Q: The target is holo-[acyl-carrier-protein] synthase from unclassified Acidobacteriota.

Target sequence: MIPGVDIVSVMRIEKALSRFGEQFVSRILTPEEQSLYRNRKDSIQFLAGRFAAKEAIYKAAGIPNLTWQRVNVLPEGGKPVVRIDGHLRQNIQISISHEKEYAIALAICTISEKPEPDKSRREIL

Starting minibinder: RPSDFPRALARFAQLLLRAINEGNEELKREALEMYKRLFREGDDDERKVLKKIYIAAKNLARSQ

Modelled complex:
Amino acid sequence: MIPGVDIVSVMRIEKALSRFGEQFVSRILTPEEQSLYRNRKDSIQFLAGRFAAKEAIYKAAGIPNLTWQRVNVLPEGGKPVVRIDGHLRQNIQISISHEKEYAIALAICTISEKPEPDKSRREIL
Amino acid sequence: RPSDFPRALARFAQLLLRAINEGNEELKREALEMYKRLFREGDDDERKVLKKIYIAAKNLARSQ
């Protein structure tokens, strides 16, 4: 049970967005998160917050190869809710905030054993 | 304010979360001293971030 923290410069995110454009957004955000991203006045801060959140989750969860697209952070009841590979992760709680220069994410992960090993994969087809 | 202030903020956040999670008064005291130092050393934005870290850590502890 290790906390994960990440603090990211908004300027650094802004520079990456300027250099790579939509490709950078698509790399960090899942399609559902991109829906929240679009048409926001604070879109750069939103992107920075999700970047920091996924870094914090990676540090706290210890899941190998936890790539950006495997993690989904969407609001539910006013709180960010974490899904990994489509599965709700109630054992991961996060906080995301930002200021002018920085975005901050804190994550706490408790040890969790999934009730079903991988039955959810069988309905793909 | 060059240097590693974001790194110090992240270390503070980890220390504070650990202190709250463990109920450890010694770690809480260390976190308080670190908060005071970072507040004194930080600029306006860094102080706002520091305050938000403190609030966020308390809120996460409350939701457990």
């Amino acid at each position: 049970m290790i906390p994960g923290v990440d603090i990211v410069s908004v300027m650094r995110i802004e520079k990456a967005l300027s250099r790579f454009g939509e490709q950078f957004v698509s790399r960090i955000l899942t399609p559902e998160e991109q829906s929240l991203y679009r048409n926001r006045k604070d879109s750069i801060q939103f992107l920075a917050g999700r970047f920091a959140a996924k870094e914090a989750i990676y540090k706290a969860a210890g899941i190998p190869n936890l790539t950006w697209q495997r993690v989904n952070v969407l609001p539910e009841g006013g709180k960010p809710v974490v899904r990994i590979d489509g599965h709700l992760r109630q054992n991961i709680q996060i906080s995301i905030s930002h200021e002018k220069e920085y975005a901050i994410a804190l994550a706490i992960c408790t040890i969790s054993e999934k009730p079903e090993p991988d039955k959810s994969r069988r309905e793909i087809l | 304010r060059p240097s590693d202030f974001p790194r110090a903020l992240a270390r503070f956040a980890q220390l504070l979360l650990r202190a709250i999670n463990e109920g450890n008064e010694e770690l809480k005291r260390e976190a308080l001293e670190m908060y005071k130092r970072l507040f004194r050393e930080g600029d306006d934005d860094e102080r706002k971030v520091l305050k938000k870290i403190y609030i966020a850590a308390k809120n996460l502890a409350r939701s457990q």

A: All structures and outcomes here are computed predictions, and none has been confirmed by experiment.

Q: What does Pro6Tyr/Ala56Val do to the starting binder, the first template?

A: It is expected to hurt. In the template, Pro6 in helix 1 rests against target Tyr102, and Ala56 in helix 3 grazes target Ser95 and Leu106. The larger side chains may crowd these spots, but the variant has no reliable placement to show it.

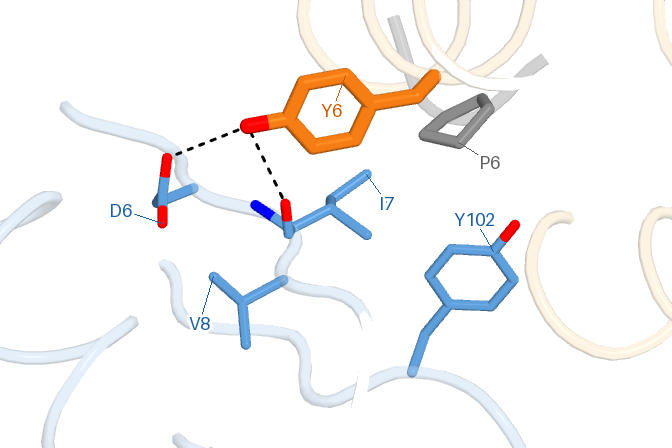
Pro6Tyr near target Ile7 and Tyr102, with the old side chain gray, the new one orange and target residues blue. Only one of the repeated predictions is pictured each time, with dashes for its possible hydrogen bonds; only those that persist from model to model count as bonds in the text.

Q: And Pro6Tyr/Ala57Tyr?

A: This pair is predicted to destabilize the complex greatly. Ala57 only brushes target Leu106, yet a light contact need not mean room for a ring. The binding position becomes uncertain, and neither tyrosine can be singled out.

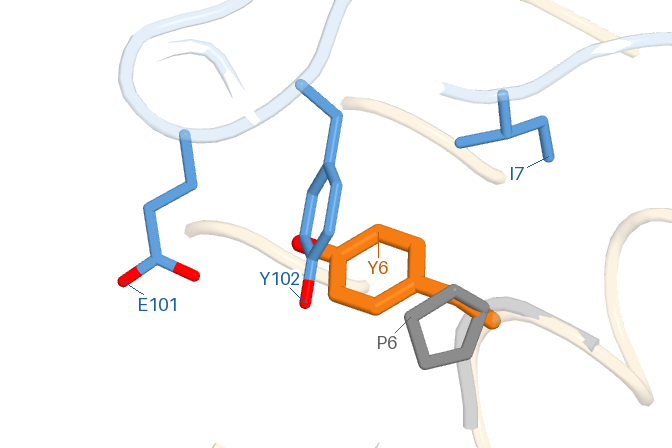
Pro6Tyr, overlaid on the template's pose, near target Ile7, Glu101 and Tyr102.

Q: How about Ala10Ile/Asn21Ser in helix 1?

A: Essentially no change is expected. Ile10 packs against target Val5 and Ile7, which alanine hardly reached, and Ser21 keeps asparagine's contact with target Met1. The added packing brings no net gain, so the template stays.

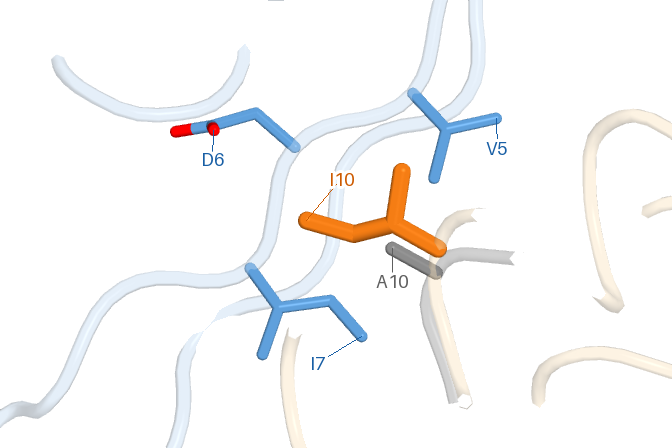
Ala10Ile beside target Val5, Asp6 and Ile7.

Q: What about Leu9Glu/Leu17Glu?

A: These swaps are expected to hurt badly, leaving no dependable pose. Leu9 lay against target Ile7, and Leu17 against target Pro3, Leu106 and Ile108. Burying negative charges on these nonpolar side chains is probably costly.

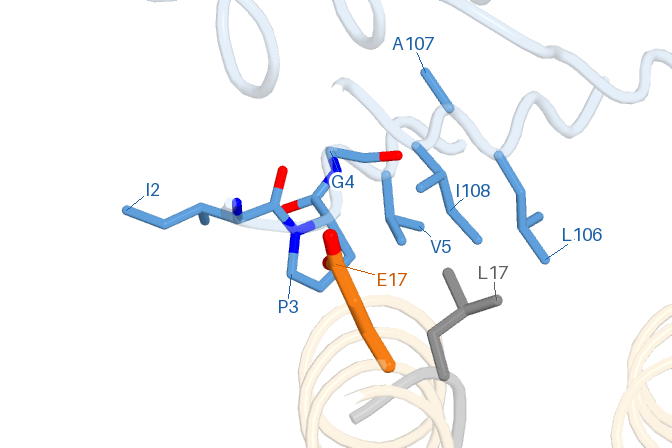
Leu17Glu, overlaid on the template's pose, near target Pro3, Leu106 and Ile108.

Q: And Val49Phe/Leu60Tyr in helix 3?

A: Strong destabilization is predicted. Val49 sat against target Glu99, Tyr102 and Ile104, while Leu60 covered target Gln93, Ile94, Ser95, Leu106 and Ile108. The variant cannot be placed reliably; rings may be too bulky where the helix already meets the target's strands.

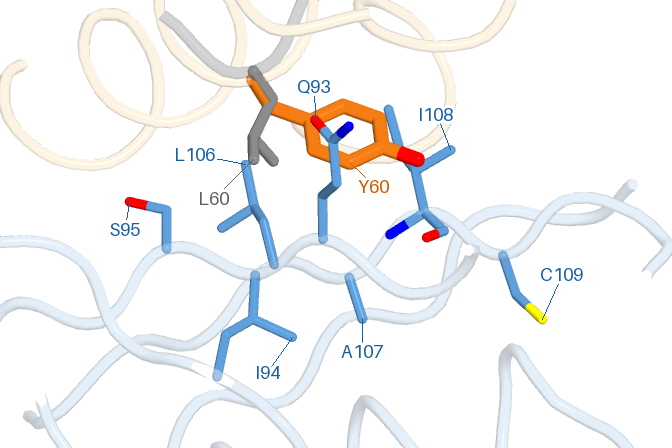
Leu60Tyr, overlaid on the template's pose, near target Gln93, Ser95, Leu106 and Ile108.

Q: How does Ala56Val/Leu60Arg fare?

A: It is expected to hurt greatly, and its pose is uncertain. Arginine would bring charge to leucine's seat on target Leu106 and Ile108, a likely mismatch, while Val56 adds bulk one turn away.

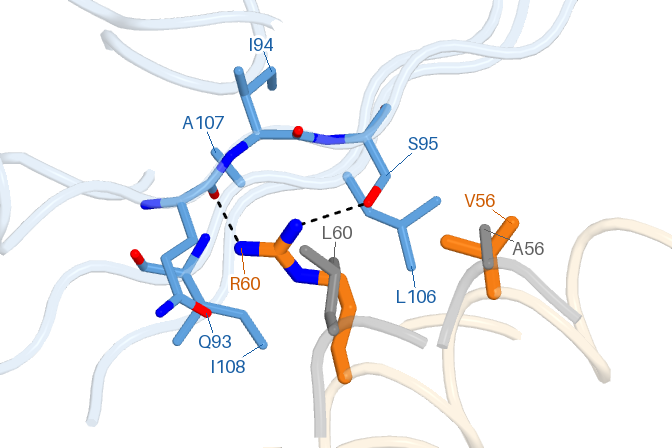
Leu60Arg and Ala56Val near target Ser95, Leu106 and Ile108.

Q: What happens with Leu17Thr/Asp45Arg?

A: The pair is predicted to destabilize the complex. In helix 3, Arg45 replaces aspartate's like-charge approach to target Glu101 with a salt bridge. But the smaller Thr17 loses target Leu106, binder Lys52 loses its salt bridge to target Glu99, and binder Pro6 leaves target Tyr102. The losses apparently outweigh this and other new contacts.

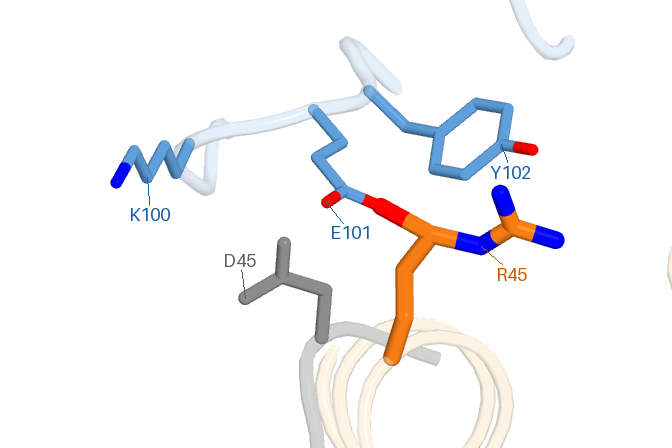
Asp45Arg beside target Lys100, Glu101 and Tyr102.

Q: And Pro6Leu/Ala10Tyr?

A: That is expected to hurt. Leu6 still meets target Tyr102, but Tyr10 packs on target Val5 without reaching Ile7. Binder Leu9 also loses Ile7, and binder Lys48 and Val49 lose target Glu99, suggesting that the added bulk shifts the binder.

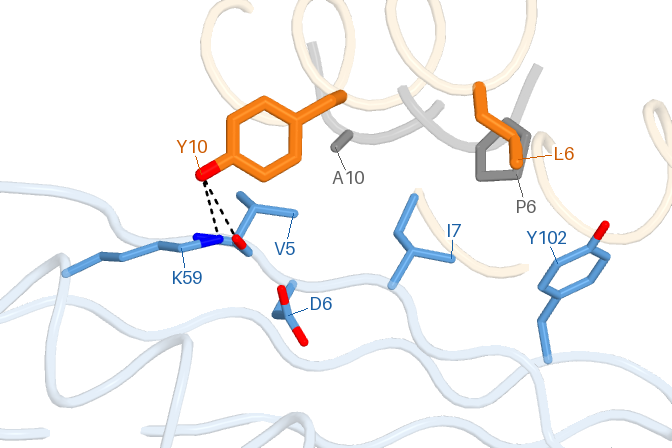
Ala10Tyr and Pro6Leu near target Val5, Ile7 and Tyr102.

Q: What does Lys48Leu/Leu60Ile do?

A: It is predicted to destabilize the complex severely, with no trustworthy pose. Leu48 removes a positive charge beside target Glu99. Ile60 keeps leucine's size but branches closer to the backbone, which may fit poorly on target Leu106 and Ile108. Either could be responsible.

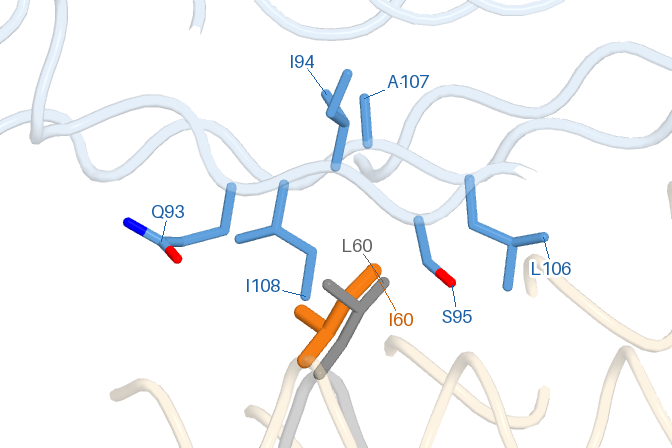
Leu60Ile near target Ser95, Leu106 and Ile108.

Q: How about Ala10Pro/Ala13Arg?

A: Both together are expected to hurt a great deal. Proline probably disrupts helix 1, and arginine puts a long, charged chain where Ala13 nestled against target Val5. The new contacts cannot be read with confidence.

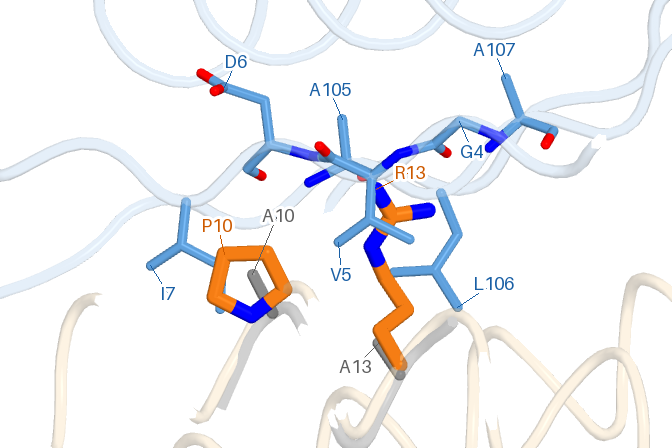
Ala13Arg and Ala10Pro, overlaid on the template's pose, near target Val5, Ile7 and Leu106.

Q: And Leu17Ser/Lys52Arg?

A: The prediction is a large destabilization, with an unsettled pose. Serine gives up most of Leu17's nonpolar surface. Arginine keeps the charge of Lys52, but may not reproduce its salt bridge to target Glu99 and hydrogen bond to the target's His98 backbone.

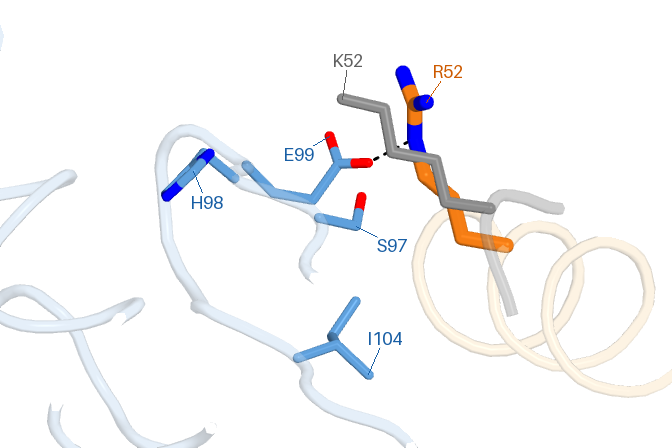
Lys52Arg near target His98, Glu99 and Ile104.

Q: What comes of Val49Ala/Leu60Met?

A: The swaps are expected to hurt. Met60 covers much of leucine's patch, trading target Ile94 for Ala107, but Ala49 only skims target Glu99 and Ile104. Binder Lys48 loses Glu99 and binder Lys52 its hydrogen bond to target His98, so this part of helix 3 seems looser.

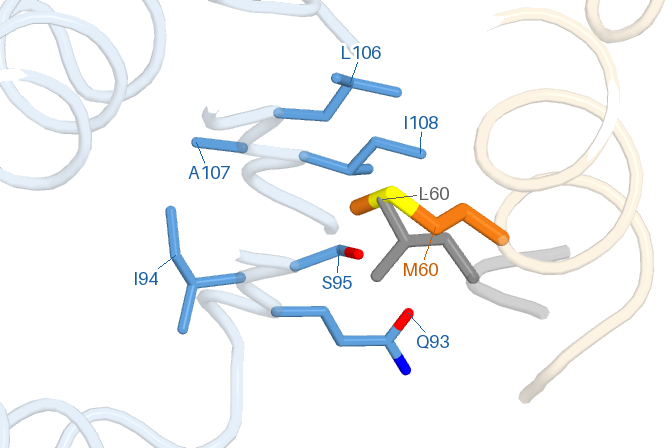
Leu60Met near target Ser95, Leu106, Ala107 and Ile108.

Q: How does Asp45Glu/Ile53Val fare?

A: It is predicted to stabilize the complex and becomes the template. Val53 keeps isoleucine's contact with target Ile104, and binder Phe5 gains target Tyr102. Glu45 drops aspartate's contacts with target Lys100 and Glu101 but approaches the like charge of target Glu99. The contacts don't clearly explain the gain.

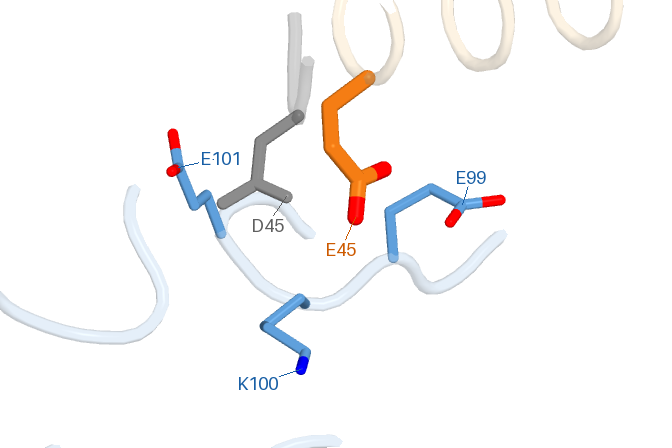
Asp45Glu near target Glu99, Lys100 and Glu101.

Q: On that template, what does Ala10Val/Asn21Ser do?

A: This is expected to help, and both swaps carry forward. Val10 packs against target Val5 and Ile7, although binder Leu9 loses Ile7 and Ser21 barely reaches target Met1. Fuller nonpolar packing may contribute, but the similar Ala10Ile/Asn21Ser was neutral on the earlier template, so context may matter.

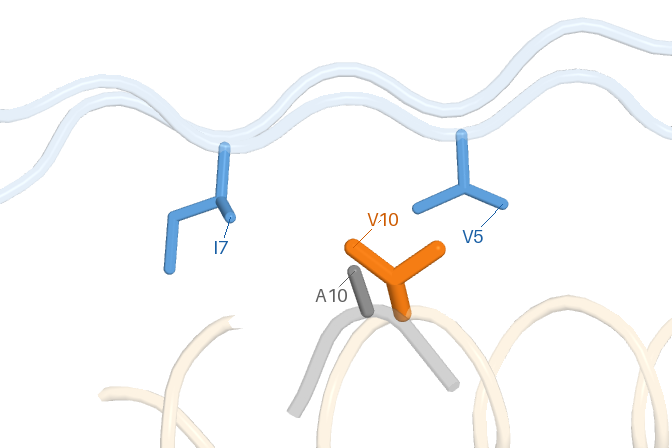
Ala10Val beside target Val5 and Ile7.

Q: And Glu25Val/Val49Ala?

A: It is predicted to destabilize the complex. Position 25, in helix 2, has no steady target contact either way, whereas Ala49 loses target Ile104. Binder Glu45 also loses hydrogen bonds it makes in this template to the backbone of target Lys100 and Glu101. As before, alanine looks too small at 49, though it is never tried alone.

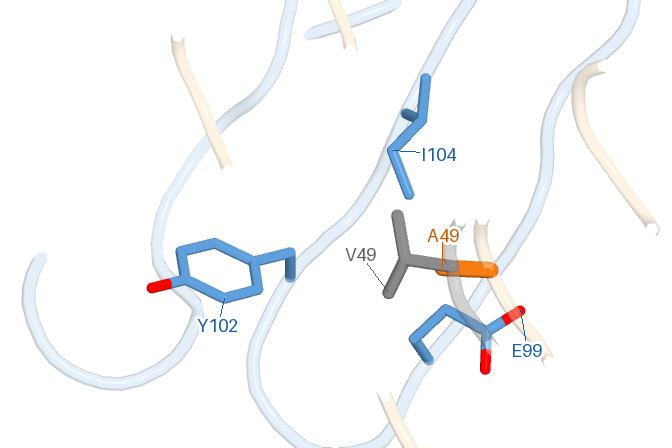
Val49Ala near target Glu99, Tyr102 and Ile104.

Q: What about Ser3Glu/Glu22Gln?

A: They are expected to make little difference, and the template stays. Neither position, one in the opening loop and one in helix 1, touches the target steadily before or after.

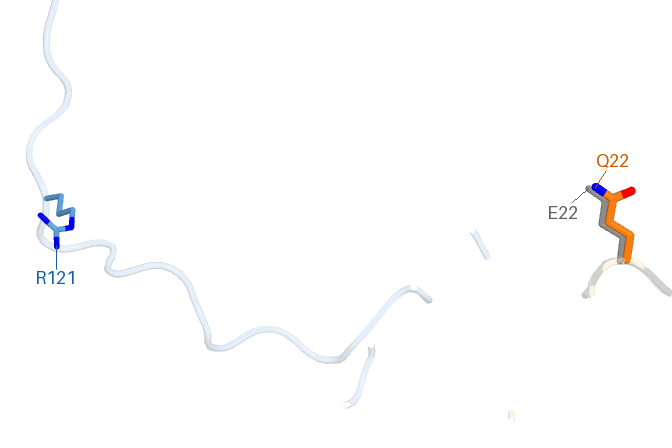
Glu22Gln, shown with target Arg121.

Q: And Val10Ile/Gln14Val?

A: The pair is expected to help and is kept. Ile10 retains target Val5 and Ile7, while Val14 replaces a polar side chain against Val5. A more hydrophobic face plausibly suits this strand, even though binder Leu17 loses target Leu106. Neither swap is isolated.

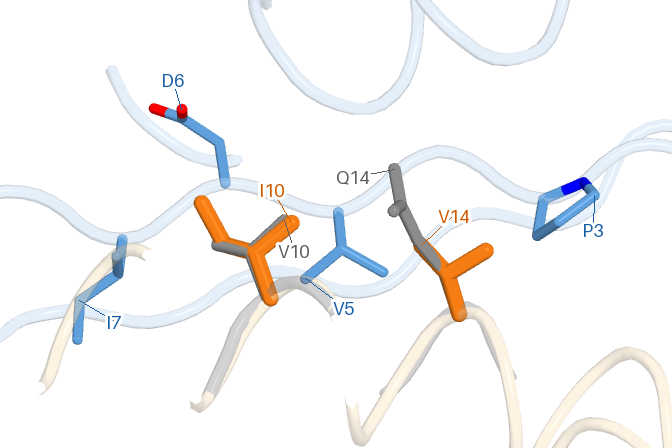
Val10Ile and Gln14Val near target Pro3, Val5 and Ile7.

Q: Which design is best overall?

A: The one carrying Ala10Ile/Gln14Val/Asn21Ser/Asp45Glu/Ile53Val, which is predicted to form a far more stable complex than the start, with a confidently modelled interface.

Its sequence: RPSDFPRALIRFAVLLLRAISEGNEELKREALEMYKRLFREGDDEERKVLKKVYIAAKNLARSQ

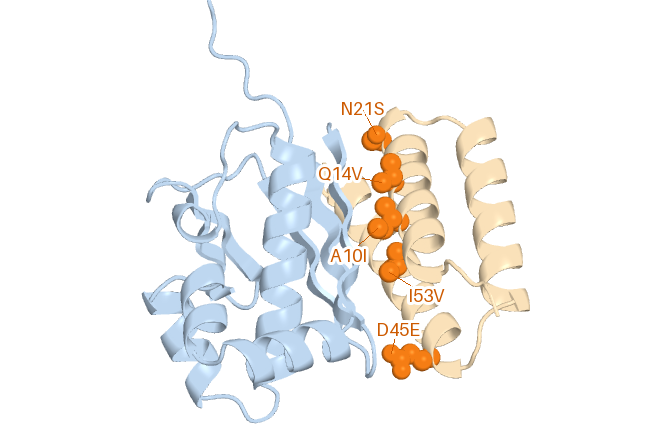
The whole final complex, with the target pale blue, the binder pale orange and side chains that differ from the start as orange spheres.

Q: What does this target want from a binder?

A: The predictions favor two helices laying compact nonpolar side chains across its strands, though paired swaps make each position's preference an inference.

In helix 1, they favor Ile or Val at 10, Ala13 and Val14 over target Val5 and Ile7, with Leu17 on target Pro3 and Ile108. Binder Phe5 and Pro6 cover target Tyr102.

In helix 3, they favor Val49 and Val53 on target Ile104, and Leu60 on target Leu106 and Ile108. Polar contacts border this core: binder Lys48 and Lys52 meet target Glu99, Glu45 hydrogen-bonds to the backbone of target Lys100 and Glu101, and Ser63 and Gln64 to target Gln93.

They disfavor charged or small polar residues in the nonpolar core, new aromatic rings at the close-fitting positions, proline within helix 1 and alanine at 49. Every variant replacing Leu17 or Leu60 is predicted to bind less well, even with isoleucine or methionine at 60.